# Fitting a helical minibinder to a DUF3455 domain

The surface this binder covers is built mostly from beta strands, where leucine, valine, alanine and aromatic side chains lie among polar ones. It belongs to a DUF3455 domain-containing protein from Pseudomonadota. The starting minibinder, 69 residues long, lays its third and fourth helices against it.

Target sequence: MAMETVGIGQITYECRAKKDMAAEHEWVFVGPDAKLQTRSGTVIGKYWGPPATWENNDGSKITATQLAVAPAGAGNIPLQLVKANPATGMGAMQGVTFIQRVSTKGGVAPSMACGAANLGSKQIVQYQADYIFWKAA

Starting binder sequence: QKIDELVKKLIEKADKLSDEEIENIKKEAKSLFKKLSALEKFLFLVSIPRRYAEEGKAPEVIEMLLENN

The two are predicted to dock like this:
């Protein structure tokens, strides 16, 4: 059984030094802040973090462990399959086993440089994706 | 496709197979899966929950396909 949603919102990146290479820097994914809507546009929840959390309006929520990604074209965050951790709270997120992120648009790290001059700065980018939630039969 | 048949056996017929047969099917399925492109792997994995109603085996099979052996 599947619940289909559209996530519309933003992703925050932070400029950080690379591990073991303090003279080199990169934009690091911090977390999402998106509304989850039905295909007709009714808001039914949100996708936020850290940690990355899918939350229904009824208060039930899940986190997940990444299983697989695939490229989605230049400028778009990858397609993603995650294994759902057990839900917290009573509601629609109970029993979700997998979440699929597909039809991704935008959300990639900013093109501006990240270096010593802007270490620790944050940038917010816009994105959209479909999130499909699977439950046990 | 051959990998579809192997996964179907693991999900639907595992209780009728010996441990050796199951292990051989797993090895062959992993080998075929590793040859797929990243997009093909993704599309195959997302098809498993949809195609098989018995949820108890889908997580195990997906985890098996993603193992490094």
């Amino acid at each position: 059984m599947a619940m289909e949603t559209v996530g519309i919102g933003q992703i925050t990146y932070e400029c950080r030094a690379k591990k073991d290479m303090a003279a080199e820097h990169e934009w690091v994914f911090v977390g999402p802040d998106a509304k989850l809507q039905t295909r007709s546009g009714t808001v039914i929840g949100k996708y936020w973090g850290p940690p990355a959390t899918w939350e229904n309006n009824d208060g039930s929520k899940i986190t997940a462990t990444q299983l697989a990604v695939a490229p989605a074209g230049a400028g778009n965050i990858p397609l993603q399959l995650v294994k759902a951790n057990p839900a917290t709270g009573m509601g629609a997120m109970q029993g979700v086993t997998f979440i699929q992120r597909v039809s991704t648009k935008g959300g990639v790290a900013p093109s501006m440089a990240c270096g010593a001059a802007n270490l620790g700065s944050k940038q917010i980018v816009q994105y959209q994706a479909d999130y499909i939630f699977w439950k046990a039969a | 496709q051959k990998i579809d048949e192997l996964v179907k056996k693991l999900i639907e017929k595992a209780d009728k197979l010996s441990d050796e047969e199951i292990e051989n099917i797993k090895k062959e399925a992993k080998s075929l899966f590793k040859k797929l492109s990243a997009l093909e792997k993704f599309l195959f994995l997302v098809s498993i929950p949809r195609r098989y109603a018995e949820e108890g085996k889908a997580p195990e099979v997906i985890e098996m396909l993603l193992e490094n052996n």

None of these binders has been made or assayed, so every structure and binding effect is a prediction. Each step edits the current lead, the best design so far, and is judged against it.

## Step 1: F42L and E55M

Binder Phe42, on helix 3, rests against target Val69, Ala70, Leu79, Gln80, Leu81 and Val102, while binder Glu55 sits in a loop with no lasting contact. Changing them to leucine and methionine is computed to be unfavorable, and the starting design remains the current lead.

The variant cannot be placed reliably on the target. Leucine may cover this broad patch less well than a ring, although either edit could be responsible.

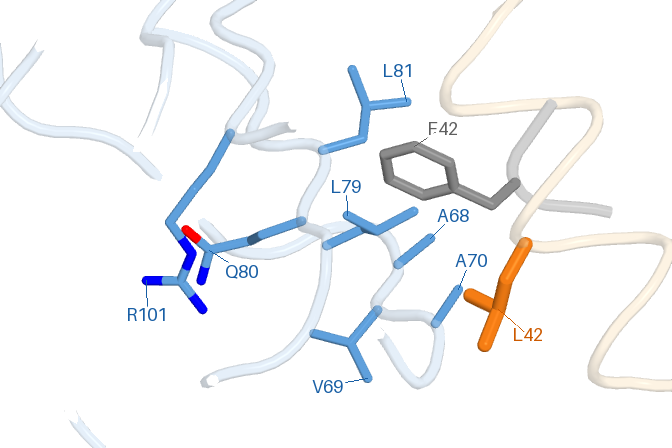
F42L beside target Val69, Ala70, Leu79 and Leu81, with the old side chain gray, the new one orange and target residues blue. In every panel, a dashed line is a polar contact in that particular model; the text follows the consensus of the predictions, so the two can differ.

## Step 2: L66S

Binder Leu66, on helix 4, lies against target Leu67. With serine here, the binder is predicted to bind more tightly and becomes the current lead.

Ser66 still meets target Leu67, and binder Glu54 now reaches target Ala137. A smaller side chain may let the helix settle more comfortably.

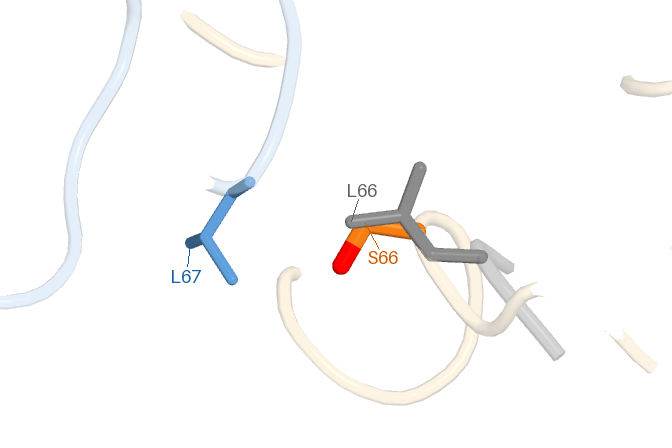
L66S next to target Leu67.

## Step 3: A38M and L45I

On helix 3, binder Ala38 grazes target Val69 and Ala70, and binder Leu45 leans on target Leu81. Methionine and isoleucine in their places make a far poorer predicted binder, and both are dropped.

No dependable complex emerges to explain why. Methionine might crowd the edge of the interface, or beta-branched isoleucine might suit the helix less well.

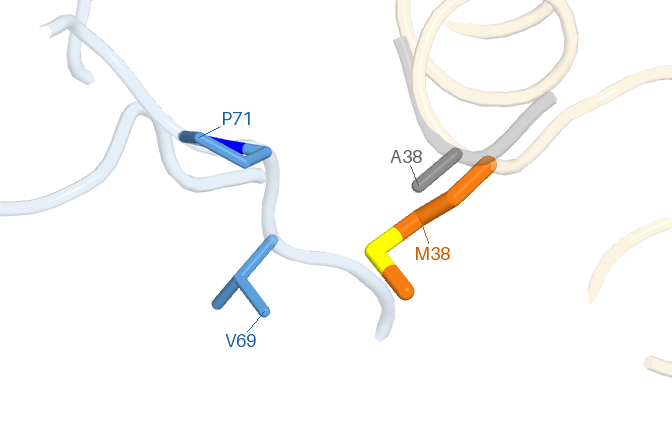
A38M near target Val69 and Pro71.

## Step 4: L39F, F42E, A53D and E63L

Binder Leu39 brushes target Ala70 and Leu79, beside the patch under binder Phe42. Binder Ala53 shares a backbone hydrogen bond with target Ala137, and binder Glu63 forms a salt bridge with target Lys83. Replacing all four is predicted to diminish binding sharply, so the current lead stands.

The variant's placement is uncertain. Burying a glutamate among nonpolar side chains is a likely cost, as is losing the salt bridge.

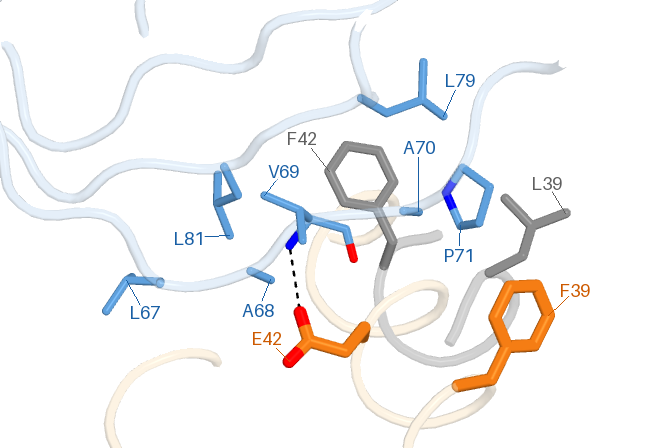
F42E and L39F by target Ala70, Leu79 and Leu81.

## Step 5: F42A and V46L

Binder Phe42 spans the patch around target Ala70, Leu79 and Leu81. One turn along, binder Val46 touches target Leu81 and Gln100 and hydrogen bonds to the latter through its backbone. With alanine and leucine substituted, the design is predicted to bind more weakly and is set aside.

Ala42 only skims the surface, while Leu46 meets target Gln80 and Leu81 and keeps the hydrogen bond. Other contacts shift, with binder Leu45 leaving target Leu81 for Ala68. A larger neighbor apparently cannot make up for the missing ring.

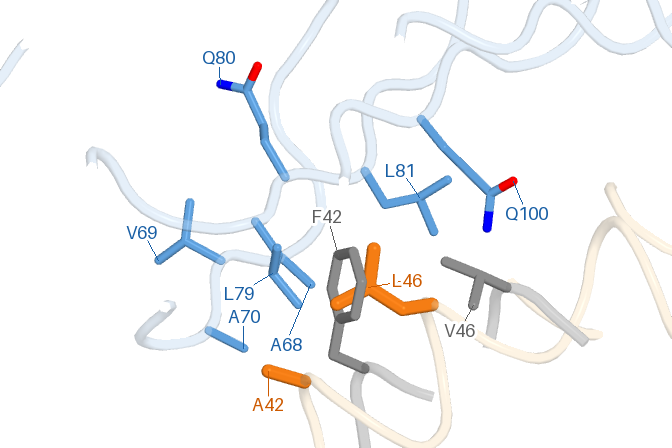
F42A and V46L with target Ala70, Gln80, Leu81 and Gln100.

## Step 6: A38K, L39Q, F42W and E63Y

Binder Ala38 and Leu39 lightly touch the area around target Ala70, binder Phe42 fills the adjoining patch, and binder Glu63 pairs with target Lys83. The four edits together are computed to be strongly unfavorable, and none is kept.

The model offers no trustworthy arrangement. Tryptophan may be too bulky, and tyrosine lacks the charge for a salt bridge, but these effects cannot be separated.

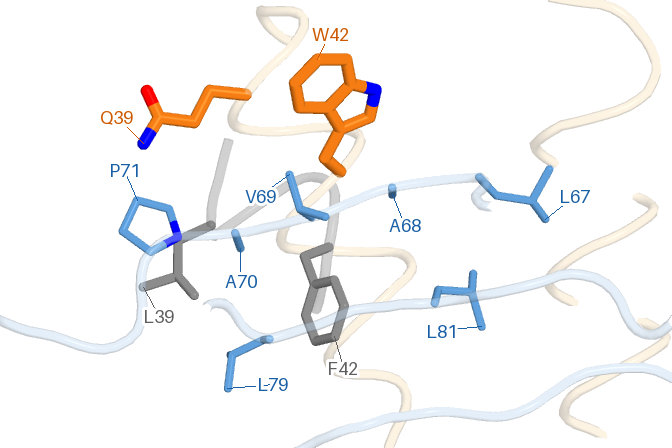
F42W and L39Q near target Val69, Ala70, Leu79 and Leu81.

## Step 7: E63K and S66R

Both edits put positive charge on helix 4, where binder Glu63 pairs with target Lys83 and binder Ser66 touches target Leu67. By the model, the result is much less likely to bind, and the current lead is unchanged.

Its contacts cannot be assigned with confidence. Lys63 would plausibly repel target Lys83, and arginine adds bulk where a smaller residue helps in step 2.

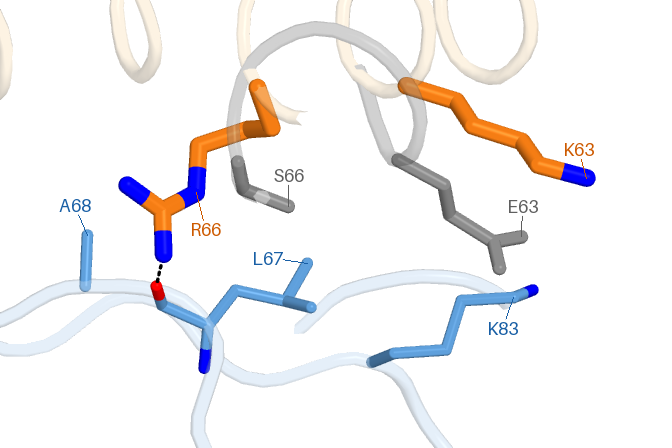
S66R and E63K with target Leu67, Ala68 and Lys83.

## Step 8: F42L and E54K

Leucine again replaces binder Phe42 on the patch around target Leu81, while lysine replaces binder Glu54, a loop residue touching target Ala137. This is a poorer predicted binder and is not carried forward.

Lys54 keeps the loop contact, and binder Leu39 settles onto target Ala70. Leu42 covers much of the patch but misses target Leu81 and Val102, suggesting that phenylalanine's reach matters.

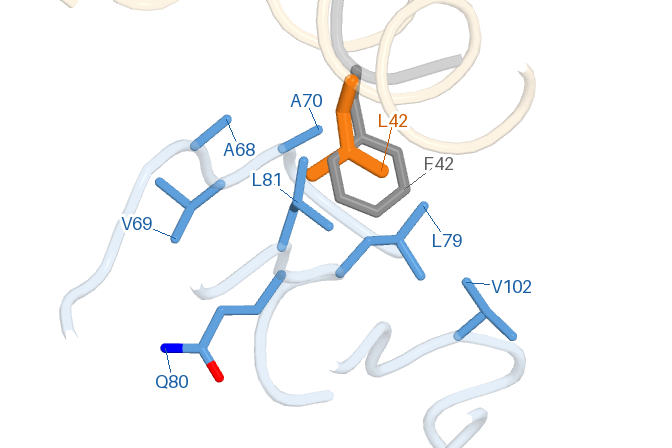
F42L with target Ala70, Leu79, Leu81 and Val102.

## Step 9: P49L and P59K

Binder Pro49, in helix 3, sits against target Trp134, and binder Pro59, in helix 4, against target Phe98. Exchanging them for leucine and lysine is predicted to boost binding, and both edits enter the current lead.

Leu49 touches both aromatic residues, while Lys59 stays on target Phe98 and forms a backbone hydrogen bond with target Ala137. Binder Ala53 gains packing against target Trp134 and Ala137, though binder Val46 loses its hydrogen bond. Better nonpolar coverage may help, as may restoring the backbone NH that proline lacks.

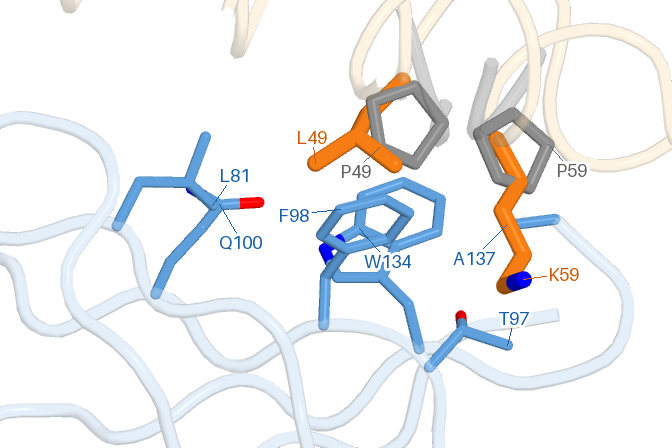
P49L and P59K beside target Phe98, Trp134 and Ala137.

## Step 10: L49A and K59G

Binder Leu49 contacts target Phe98 and Trp134, and binder Lys59 contacts target Phe98 and Ala137. Trimming them to alanine and glycine gives a design predicted to bind far more weakly, so it is discarded.

No reliable binding position is found. The edits probably strip packing from the aromatic patch, and glycine may also loosen helix 4.

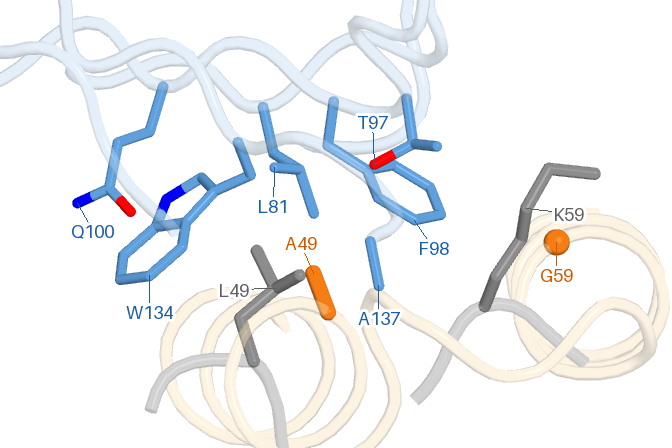
L49A and K59G near target Phe98, Gln100 and Trp134.

## Step 11: L39E and L43Y

On helix 3, binder Leu39 now rests on target Ala70, while binder Leu43 has no consistent partner. Glutamate and tyrosine here are computed to be favorable, and the variant becomes the current lead.

Glu39 reaches target Ala70 and Pro71, Tyr43 lightly meets target Ala70 and Leu79, and binder Phe42 adds target Val69. Both new side chains may suit an interface rim, packing with their carbon atoms while their polar ends stay in water.

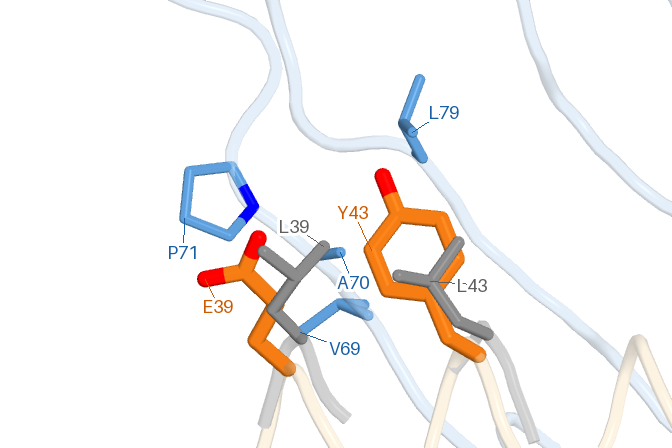
L39E and L43Y by target Ala70, Pro71 and Leu79.

## Step 12: V46A

Binder Val46, which lies against target Gln100, is shortened to alanine. Predicted binding is essentially unchanged, and the current lead keeps valine.

Ala46 scarcely reaches target Gln100, while binder Tyr43 sits more firmly on target Leu79. Either the valine contributes little or the new packing offsets its loss.

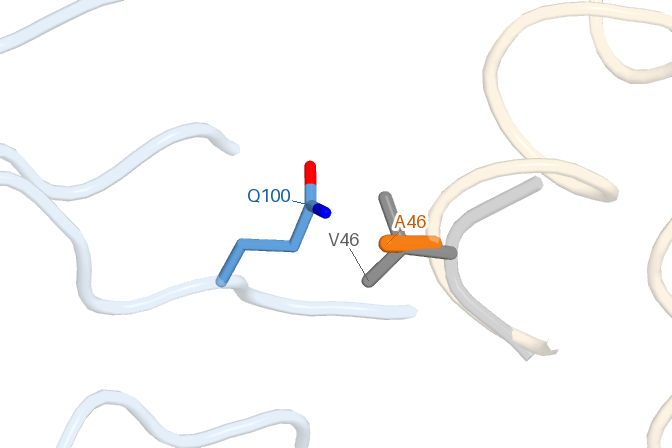
V46A next to target Gln100.

## Step 13: I3L

Binder Ile3 lies in helix 1 and makes no regular contact with the target. Swapping it for leucine leaves the design less likely to bind, by the model, so isoleucine stays.

Leu3 is also off the interface, yet binder Ala53 and Lys59 lose their contacts with target Ala137, while binder Glu54 picks up target Met1 and Ala137. Direct contacts do not explain the outcome; altered packing within the binder is one possibility.

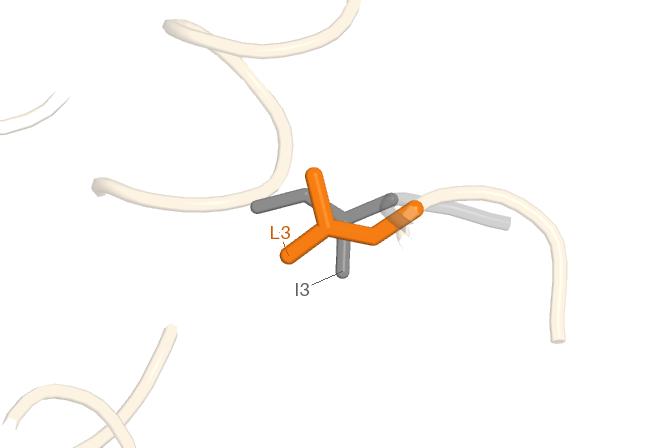
I3L, with no target residue close enough to draw.

## Step 14: L49T and S66I

Binder Leu49 nestles among target Leu81, Phe98 and Trp134, and binder Ser66 just reaches target Leu67. Threonine and isoleucine at these positions are predicted to diminish binding greatly, and neither is retained.

Thr49 keeps target Phe98 and hydrogen bonds to target Gln100, but gives up Leu81 and Trp134. Ile66 presses on target Leu67, and binder Ala53 and Lys59 lose target Ala137. The new hydrogen bond seems a poor trade for nonpolar packing, and bulk at binder position 66 may add to the cost.

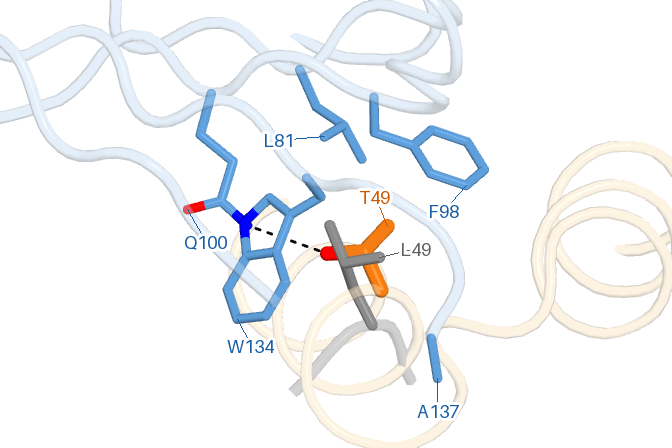
L49T with target Leu81, Phe98, Gln100 and Trp134.

## Step 15: K41Y, R50Y, E63R and S66N

Binder Lys41, Arg50 and Ser66 make glancing contact with target Ala68, Trp134 and Leu67, respectively, and binder Glu63 pairs with target Lys83. Editing all four yields a much poorer predicted binder, leaving the current lead in place.

The complex is too uncertain to interpret. As in step 7, a positive charge facing target Lys83 is a reasonable suspect.

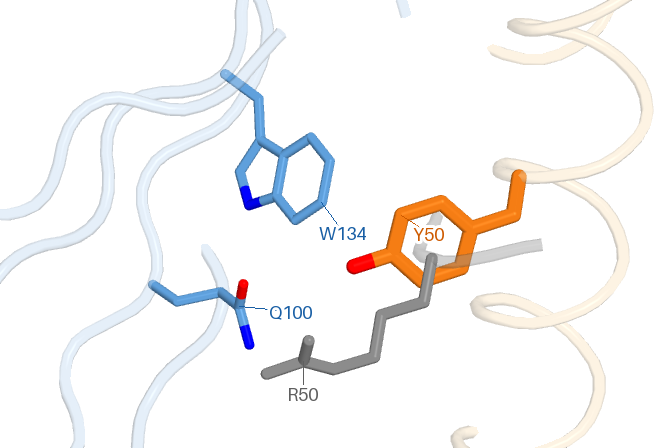
R50Y near target Gln100 and Trp134, with the variant laid onto the earlier design's pose.

## Step 16: A38I and L49F

Binder Ala38 skims target Val69, while binder Leu49 meets target Leu81, Phe98 and Trp134. Enlarging them to isoleucine and phenylalanine is computed to be highly unfavorable, and both edits are dropped.

The model cannot settle on a convincing complex. Either larger side chain could prop helix 3 away from the strands.

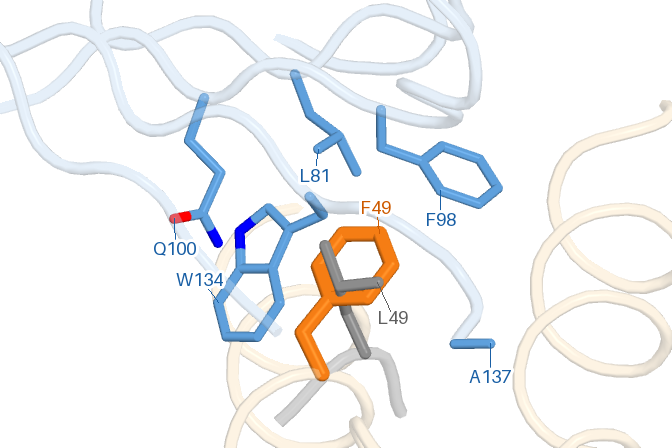
L49F beside target Leu81, Phe98 and Trp134.

## Step 17: R50E, A53G, E54D and E55S

Binder Arg50 grazes target Trp134. In the following loop, binder Ala53 touches target Trp134 and Ala137, while binder Glu54 and Glu55 have no stable partners. With all four edited, the design is predicted to bind more tightly and becomes the current lead.

Asp54 hydrogen bonds to target Thr97 and to the backbone of target Lys135 and Ala136, and it lies against target Phe98 and Trp134. The other new residues touch only lightly, and binder Lys59 loses its backbone hydrogen bond. Flexible glycine may let the loop bring the short aspartate into place, though no edit is tested alone.

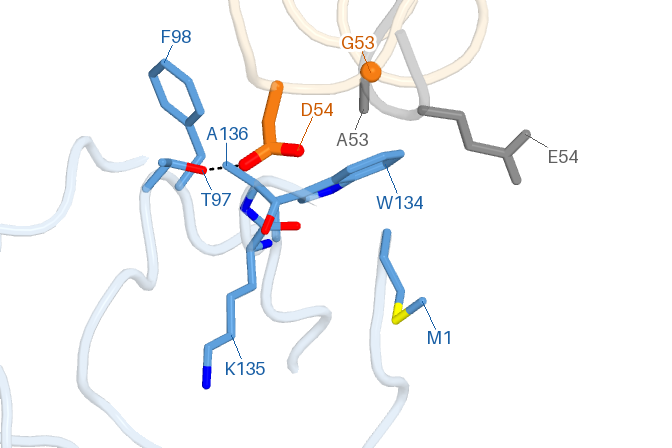
E54D and A53G with target Thr97, Trp134, Lys135 and Ala136, with the old binder laid onto the new pose.

## The resulting design

The design from step 17 is the best overall and a far better predicted binder than the start, with a confidently modelled interface. It carries L39E, L43Y, P49L, R50E, A53G, E54D, E55S, P59K and L66S.

Final binder sequence: QKIDELVKKLIEKADKLSDEEIENIKKEAKSLFKKLSAEEKFYFLVSILERYGDSGKAKEVIEMLSENN

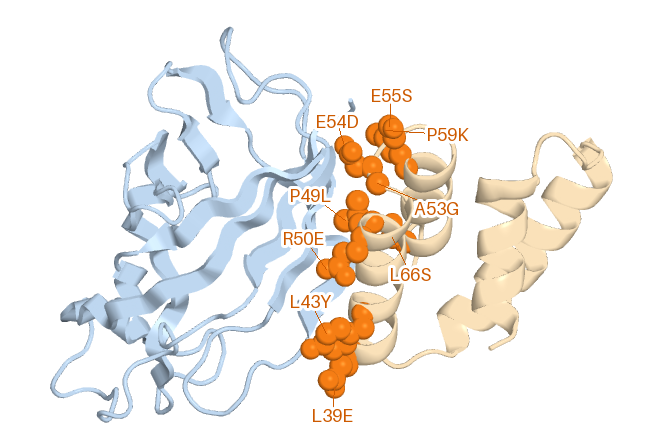
The final complex, with the target pale blue, the binder pale orange and side chains that differ from the start as orange spheres.

## What this target wants from a binder

The predictions favor two nonpolar anchors on binder helix 3: phenylalanine at 42, over the patch around target Ala70, Leu79 and Leu81, and leucine at 49, against target Phe98 and Trp134. Binder Leu45 adds packing on target Leu81, as binder Lys59 and Ile62 do on target Phe98. Binder position 46 accepts valine or alanine.

Around this core, the favored binder residues are more polar: Glu39 and Tyr43 at the rim, Asp54 hydrogen bonding to target Thr97 and nearby backbone, Glu63 opposite target Lys83, and a small Ser66 beside target Leu67.

The predictions argue against replacing binder Phe42, shrinking or enlarging Leu49, adding bulk at 38, or removing the negative charge at 63. These cautions come from combined edits, so they remain inferences. Even a conservative edit away from the interface, such as I3L, can diminish predicted binding.